Client: Which surface of the target does this nanobody cover?

The target is human tumor necrosis factor alpha-induced protein 8-like protein 1: MDTFSTKSLALQAQKKLLSKMASKAVVAVLVDDTSSEVLDELYRATREFTRSRKEAQKMLKNLVKVALKLGLLLRGDQLGGEELALLRRFRHRARCLAMTAVSFHQVDFTFDRRVLAAGLLECRDLLHQAVGPHLTAKSHGRINHVFGHLADCDFLAALYGPAEPYRSHLRRICEGLGRMLDEGSL

The starting nanobody is: QVQLVESGGGLVQPGGSLRLSCAASGFTISSYWMTWVRQAPGKGPEWIAVIFRKGSTQRTDSTKGRFTISRDNAKNTLYLQMTSLKPEDTALYYCAKLNTTPGGSGYRGPGTQVTVSS

Predicted starting complex, target first:
């Protein structure tokens, strides 16, 4: 039985990151239950698609590490006004994308993977610009890996296809995204 | 029994304005997320705007603030106010209900055509 947990992965990544810092400020990583549930389902869908626990864990680890580093930049007040404006655009685009993803799931629109893929790549580009010189080339590589997988048109076609377990994973992802949007936490 | 019927579309010149309406029956629109989605010929559907249950809204960047979603709860009607229309806004515009509760499903109307051409 695969017992993957985003909360456990995030805690491990946080401990490693904090051991390299002079200040031990605790960063609450993707800590609410809804975010963790969405990412756990994304892990399971990725594992199904790649048929690899290792590849799915790598994708989630990269996502969590990027989120942690962004959180530390924000808490350290290291981003200027222009970079903060880019992050606001990123969040707005991510919310629009989440609404699109939920809409394609709930309503019988003709599914078009290209709409989702384009939106994901726009979010990727905004994130690269916003964090620019503040993160290393390795971290920018993690961003590319995560969004490259999410925007993969074959993955999106599988996720939105009729077959289990993808139908169940998508449903749970969209229910979680809906709650995040309703609560304002996305 | 759930029904959404869009209206207000038509032919309009560039720079013009239109207000789309969506009459809802069989449910109370303020109890759900209500959205507008458009689909241009040969393109995939594009989400435009949402109004949440408590009345706050969010809209896509691609329309650059030219479109505003609103509702009239007494009339159980959703609106999309469109201004400064451009040829690229030509599309079939759908009203849709989204459900965020577990097991819930959404619904869309048949759409209303907006054509922006001189």
């Amino acid at each position: 039985m695969d017992t993957f947990s985003t909360k456990s992965l995030a805690l491990q990544a946080q401990k490693k990151l904090l051991s390299k810092m002079a200040s031990k400020a605790v960063v609450a990583v993707l800590v609410d239950d809804t975010s963790s549930e969405v990412l756990d389902e994304l892990y399971r869908a990725t594992r199904e698609f790649t048929r690899s626990r290792k590849e799915a864990q790598k994708m989630l680890k990269n996502l969590v590490k990027v989120a942690l580093k962004l959180g530390l930049l924000l808490r350290g007040d290291q981003l200027g006004g222009e970079e903060l404006a880019l992050l606001r655009r990123f969040r707005h685009r991510a919310r629009c994308l989440a609404m699109t993803a939920v809409s394609f799931h709930q309503v019988d629109f003709t599914f078009d993977r290209r709409v989702l893929a384009a939106g994901l790549l726009e979010c990727r580009d905004l994130l690269h610009q916003a964090v620019g010189p503040h993160l290393t080339a390795k971290s920018h590589g993690r961003i590319n890996h995560v969004f490259g997988h999410l925007a993969d048109c074959d993955f999106l076609a599988a996720l939105y296809g009729p077959a289990e377990p993808y139908r169940s994973h998508l449903r749970r992802i969209c229910e979680g995204l809906g709650r995040m949007l309703d609560e304002g936490s996305l | 029994q759930v029904q959404l019927v869009e209206s207000g579309g038509g032919l309009v010149q560039p720079g013009g304005s239109l207000r789309l309406s969506c009459a809802a029956s069989g449910f109370t629109i303020s109890s759900y997320w209500m959205t507008w989605v458009r689909q241009a010929p040969g393109k995939g559907p594009e989400w435009i705007a949402v109004i949440f249950r408590k009345g706050s809204t969010q809209r896509t960047d691609s329309t650059k603030g030219r479109f505003t979603i609103s509702r009239d709860n007494a009339k159980n009607t959703l609106y999309l106010q469109m201004t400064s229309l451009k040829p690229e806004d030509t599309a079939l515009y759908y009203c849709a209900k989204l459900n965020t509760t577990p097991g819930g499903s959404g619904y869309r109307g048949p759409g209303t055509q907006v054509t922006v051409s001189s």

Consultant: It covers two helical stretches and an adjoining loop, using both its CDR loops and its framework. Every structure and outcome here is a prediction, with no measurement behind it. Numbering is sequential along each chain rather than an antibody scheme, and residues are the binder's unless marked as the target's.

Client: What happens with Val50 to Leu, Thr100 to His and Ser105 to Met?

Consultant: The variant scores far below the start. Val50 originally rests against target Met99, while the other two graze target Gln106. The mutated binder cannot be placed reliably, so contacts cannot explain the drop.

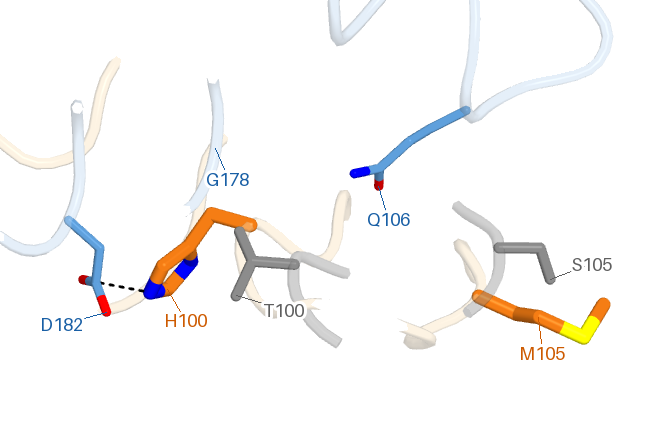
Thr100 to His and Ser105 to Met beside target Gln106, Gly178 and Asp182, with old side chains gray, new ones orange and target residues blue. Only one of the repeated predictions is pictured each time, with dashes for its possible hydrogen bonds; the text goes by what most predictions agree on, which may be fewer bonds.

Client: And Arg53 to Lys, in CDR2?

Consultant: Predicted affinity rises slightly, making this the current lead. Arginine forms a salt bridge with target Asp182, whereas lysine finds no lasting partner, so the contacts leave the gain unexplained.

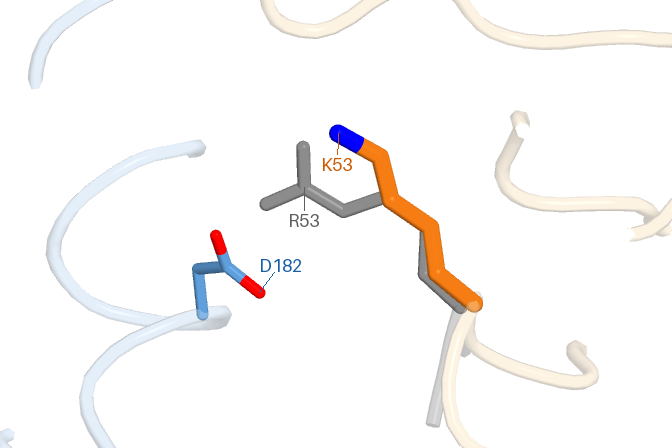
Arg53 to Lys beside target Asp182.

Client: What about Gly106 to Ser, in CDR3?

Consultant: It scores far below the current lead. Glycine shares a backbone-to-backbone hydrogen bond with target Gln106. Serine still bonds to that backbone and adds packing, but fitting in a side chain may shift the binder: Gly44 loses its bond to target Asp112.

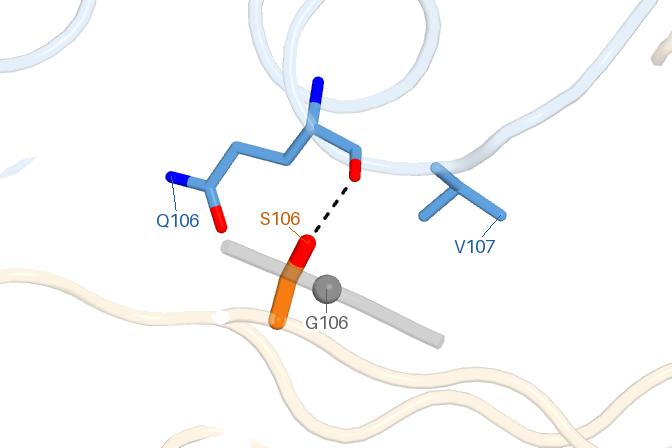
Gly106 to Ser with target Gln106 and Val107.

Client: Trp33 to His, Ala96 to Val and Leu98 to Thr?

Consultant: Predicted affinity falls sharply. In CDR1, tryptophan spans target Met99, Gly178, Leu181 and Asp182; the smaller histidine hydrogen-bonds to that aspartate but leaves the glycine. Val96 meets target Phe109 and Thr98 meets target Met99 and Val102, while Trp47 loses target Met99. No single mutation can be blamed.

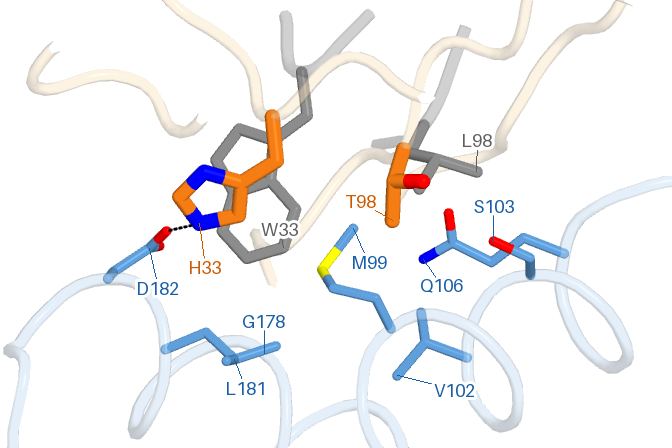
Trp33 to His and Leu98 to Thr near target Met99, Val102 and Asp182.

Client: How does Ser105 to Trp fare?

Consultant: It scores level with the current lead and is left behind. Either residue only brushes target Gln106, so the large ring apparently finds little to cover.

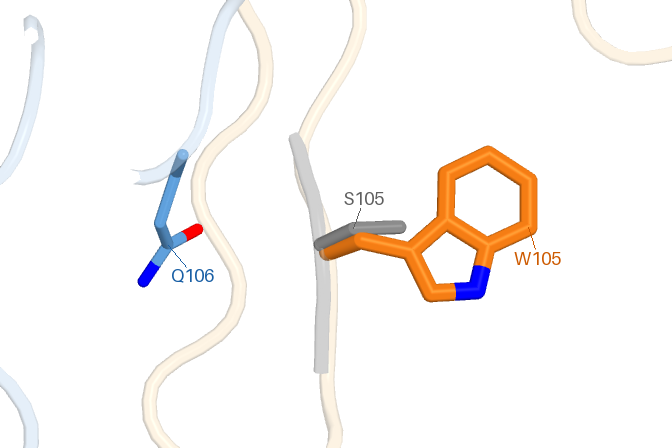
Ser105 to Trp beside target Gln106.

Client: Asn99 to Gln, Gly106 to Leu and Tyr107 to Phe?

Consultant: Together they score far below the current lead. Gln99 keeps a backbone hydrogen bond to target Gln106, Leu106 exchanges its own for packing, and Phe107 makes no stable contact. Gln58 and Arg59 also lose bonds to target Arg95 and His92, suggesting a wider shift.

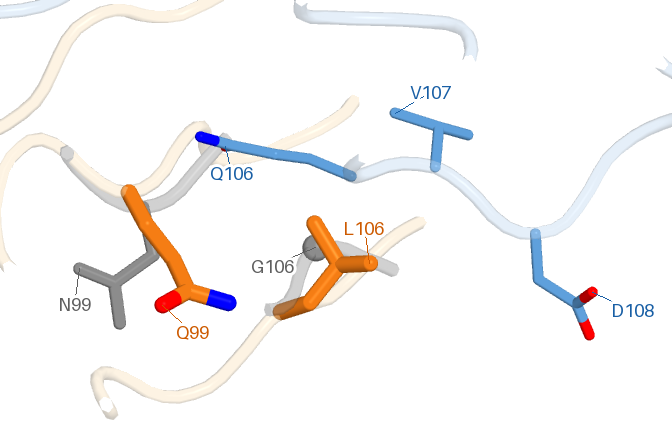
Gly106 to Leu and Asn99 to Gln near target Gln106, Val107 and Asp108.

Client: Trp33 to Leu, Gln58 to Phe and Pro102 to Asn?

Consultant: Predicted affinity rises greatly, and this becomes the current lead. Where Gln58 bonds to target Arg95, the CDR2 phenylalanine lies across target His92, Arg95 and Cys96, plausibly burying more of that helix. Leu33 keeps target Gly178 and Asp182, and Asn102 hydrogen-bonds to target Arg171. This variant alone cannot divide the credit.

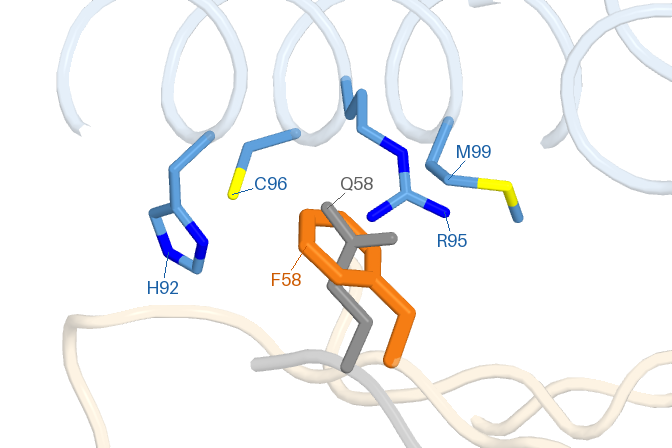
Gln58 to Phe with target His92, Arg95, Cys96 and Met99.

Client: What does Thr100 to Leu do in CDR3?

Consultant: Predicted affinity hardly moves. Threonine sits against target Gly178 and Arg179, with a backbone hydrogen bond to the latter. Leucine instead reaches target Val102, Gln106 and Cys174, apparently an even trade.

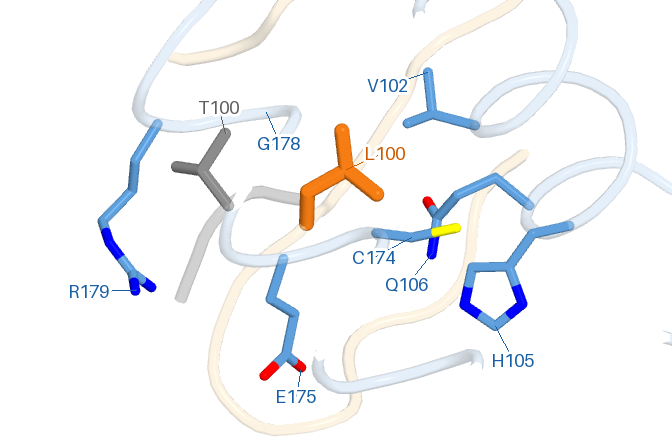
Thr100 to Leu among target Val102, Gln106, Cys174 and Arg179.

Client: Phe52 to Tyr, Lys54 to Asp and Thr100 to Phe?

Consultant: This scores below the current lead. Phe52 presses on target Leu181 and Asp182, while tyrosine, with its added hydroxyl, only skims the surface. Position 54 has no regular partner either way. Phe100 gains target Val102, Gln106 and Asp182 but loses target Arg179.

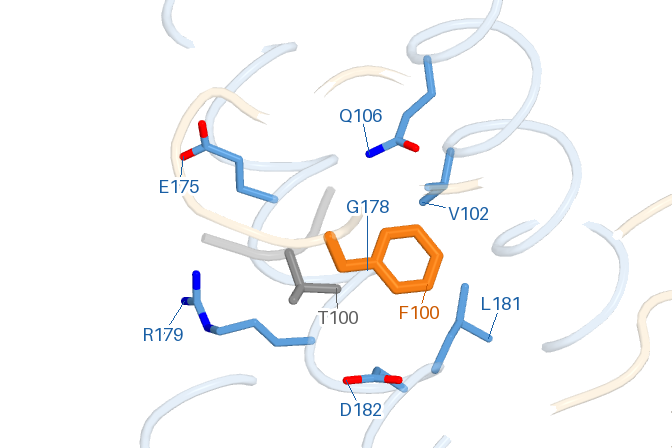
Thr100 to Phe among target Val102, Gln106, Gly178 and Asp182.

Client: Lys53 to Arg, Asn102 to Pro and Ser105 to Arg?

Consultant: The result is roughly a tie. Arg53 adds a salt bridge to target Asp182, Pro102 gives up the bond to target Arg171, and Arg105 scarcely reaches target Gln106. These effects may cancel, or each may be small.

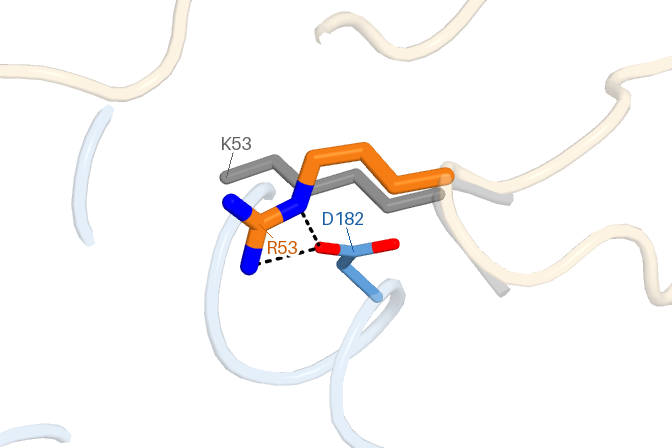
Lys53 to Arg beside target Asp182.

Client: Leu33 to Ile, Asn102 to Pro and Gly106 to Ser?

Consultant: Predicted affinity holds steady. Isoleucine covers target Gly178 and Asp182 as leucine does, proline loses target Arg171, and serine bonds to the backbone of target Gln106. Gly106 already lacks its backbone bond in the current lead, which may be why serine is now tolerated.

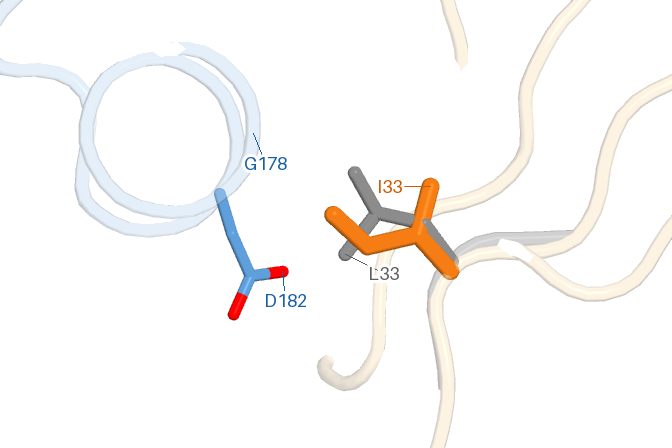
Leu33 to Ile with target Gly178 and Asp182.

Client: Lys54 to Asp, Asn99 to Asp and Thr100 to Phe?

Consultant: It scores about even with the current lead. Asp54 stays unengaged, Asp99 keeps target Gln106 but loses the bond to the like-charged target Glu175, and Phe100 swaps a hydrogen bond for broader packing. Two of these mutations also accompany Tyr52, which points to tyrosine in that earlier fall without proving it.

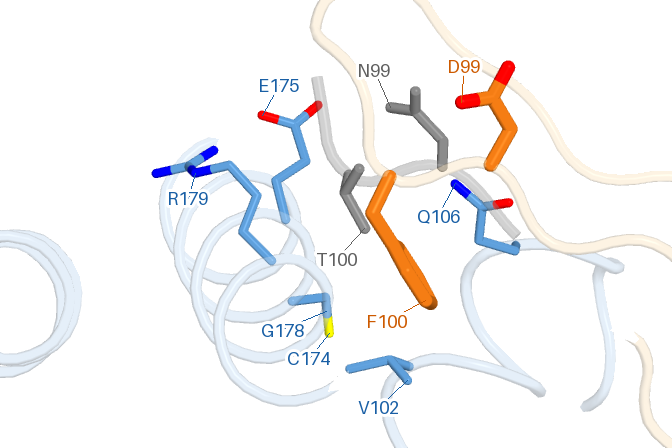
Thr100 to Phe and Asn99 to Asp near target Val102, Gln106 and Glu175.

Client: And Asn102 to Pro by itself?

Consultant: Predicted affinity is essentially unchanged, although the bond to target Arg171 disappears. The earlier large gain therefore probably comes from position 33, position 58 or both.

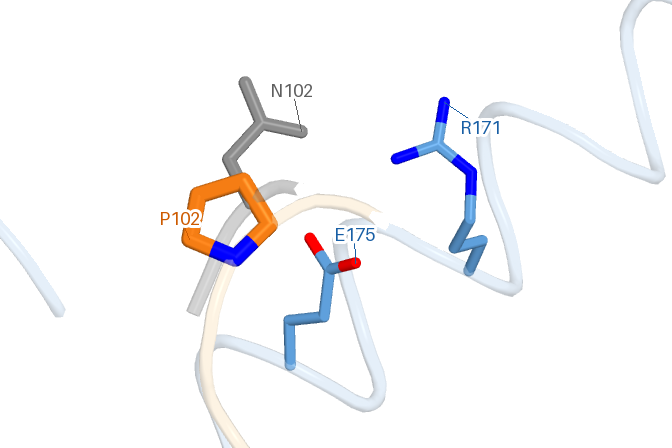
Asn102 to Pro beside target Arg171 and Glu175.

Client: Asn99 to Thr, Asn102 to His and Tyr107 to Val?

Consultant: This one matches the current lead. Thr99 loses target Glu175 but retains the backbone bond to target Gln106, which seems to need no particular side chain. Histidine takes over the bond to target Arg171, and position 107 remains peripheral.

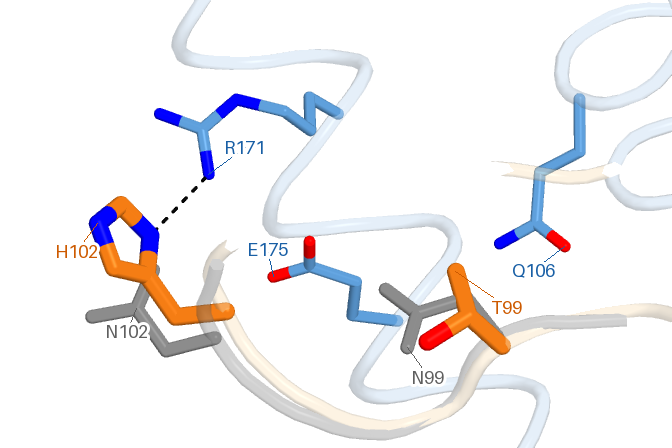
Asn99 to Thr and Asn102 to His with target Gln106, Arg171 and Glu175.

Client: Phe58 to Leu, Thr100 to Phe and Thr101 to Ser?

Consultant: There is no appreciable change in predicted affinity. Leu58 leaves target His92 but still covers target Arg95 and Cys96, suggesting a ring is unnecessary. Phe100 extends to target Val102 and Gln106, while Ser101, like threonine, just grazes target Glu175.

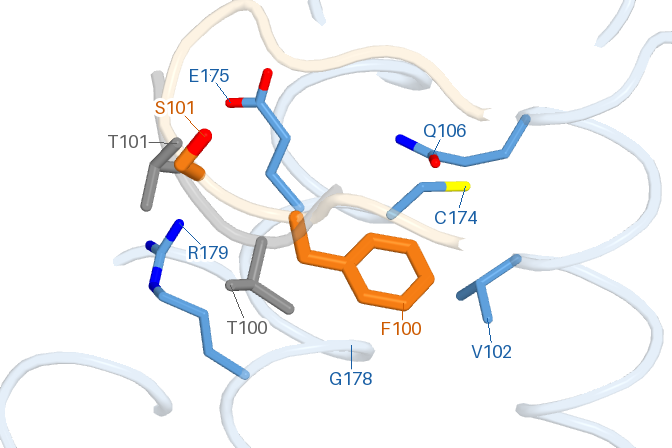
Thr100 to Phe and Thr101 to Ser near target Gln106, Glu175 and Arg179.

Client: What about Asn102 to Tyr?

Consultant: It scores on a par with the current lead. The bond to target Arg171 gives way to glancing contacts, and a new backbone bond from Gly103 to target Glu175 may compensate.

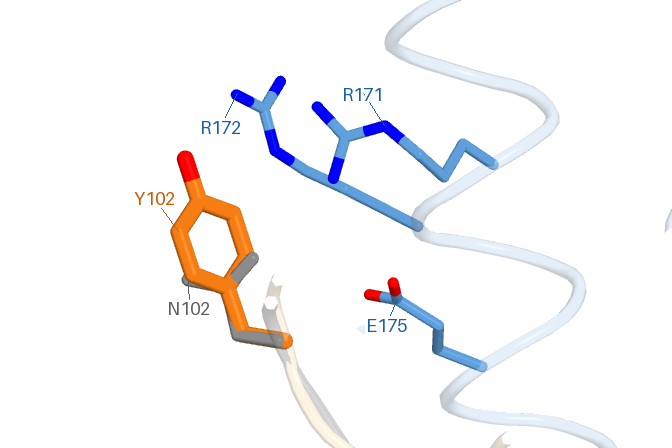
Asn102 to Tyr beside target Arg171, Arg172 and Glu175.

Client: And Asn102 to Val?

Consultant: Predicted affinity again stays put, as does the current lead. Valine's side chain cannot hydrogen-bond to target Arg171, and Gly103 again picks up target Glu175. The position appears to accept very different chemistry.

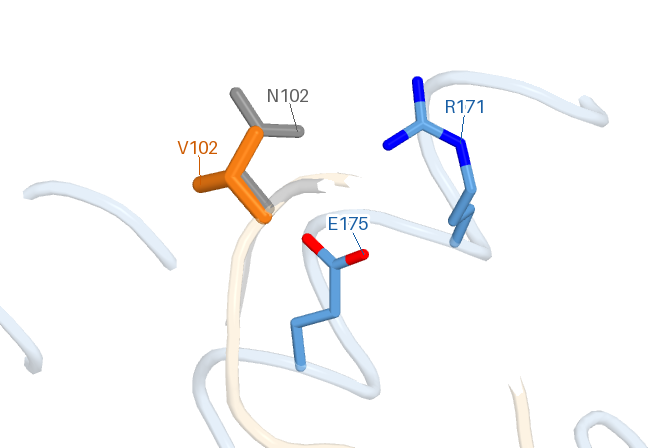
Asn102 to Val with target Arg171 and Glu175.

Client: Leu33 to Ile, Phe58 to Leu and Gly106 to Ser?

Consultant: The variant scores slightly above the current lead and replaces it. Ile33 keeps target Gly178 and Asp182, Leu58 keeps target Arg95 and Cys96, and Ser106 adds packing and a hydrogen bond at target Gln106. Val37 and Ala96 gain target Val107, though Val37 and Trp47 leave target Phe104. A closer fit to the loop may help, but no mutation is isolated.

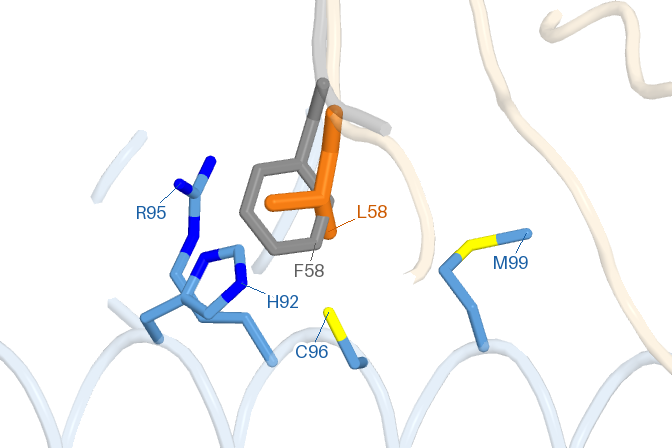
Phe58 to Leu with target His92, Arg95, Cys96 and Met99.

Client: How does Phe52 to Arg compare?

Consultant: It scores about the same, so phenylalanine stays. Arginine's long chain preserves packing against target Leu181 and Asp182 and bonds to that leucine's backbone. Repulsion from nearby target Arg95 may offset any benefit.

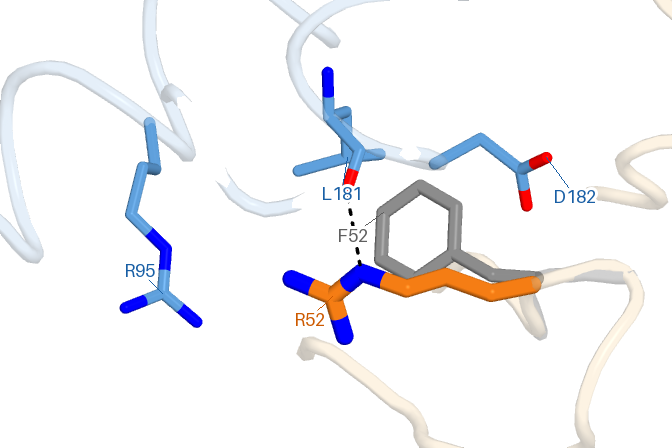
Phe52 to Arg among target Arg95, Leu181 and Asp182.

Client: Which design comes out best overall?

Consultant: The one carrying Trp33 to Ile, Arg53 to Lys, Gln58 to Leu, Pro102 to Asn and Gly106 to Ser. It scores far above the start, with a confidently predicted interface.

Its sequence is: QVQLVESGGGLVQPGGSLRLSCAASGFTISSYIMTWVRQAPGKGPEWIAVIFKKGSTLRTDSTKGRFTISRDNAKNTLYLQMTSLKPEDTALYYCAKLNTTNGGSSYRGPGTQVTVSS

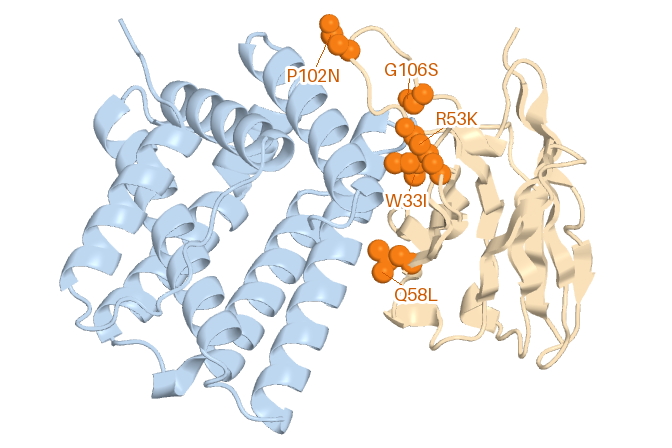
The final complex, with the target pale blue, the binder pale orange and side chains that differ from the start as orange spheres.

Client: So what does this target want from a binder?

Consultant: The predictions favor hydrophobic coverage of both helices: Leu or Ile at 33 against target Gly178 and Asp182, and Leu or Phe at 58 against target Arg95 and Cys96. Position 52 suits Phe or Arg lying against target Leu181. Trp47 and Val50 cover target Met99, and Val37 and Pro45 cover target Phe109, though none is tested alone.

Polar contacts surround this patch: Lys53 with target Asp182, Asp61 with target His92 and Arg93, and Asn99 and Ser106 with target Gln106. Positions 100, 102 and 105 tolerate variety, but extra bulk there brings no predicted gain.

The predictions also favor keeping 106 small, with serine tolerated only in designs already changed at 33 and 58. Tyr52, His33, Leu50 and Leu106 are best avoided, with the caution that each scores poorly only in the company of other mutations.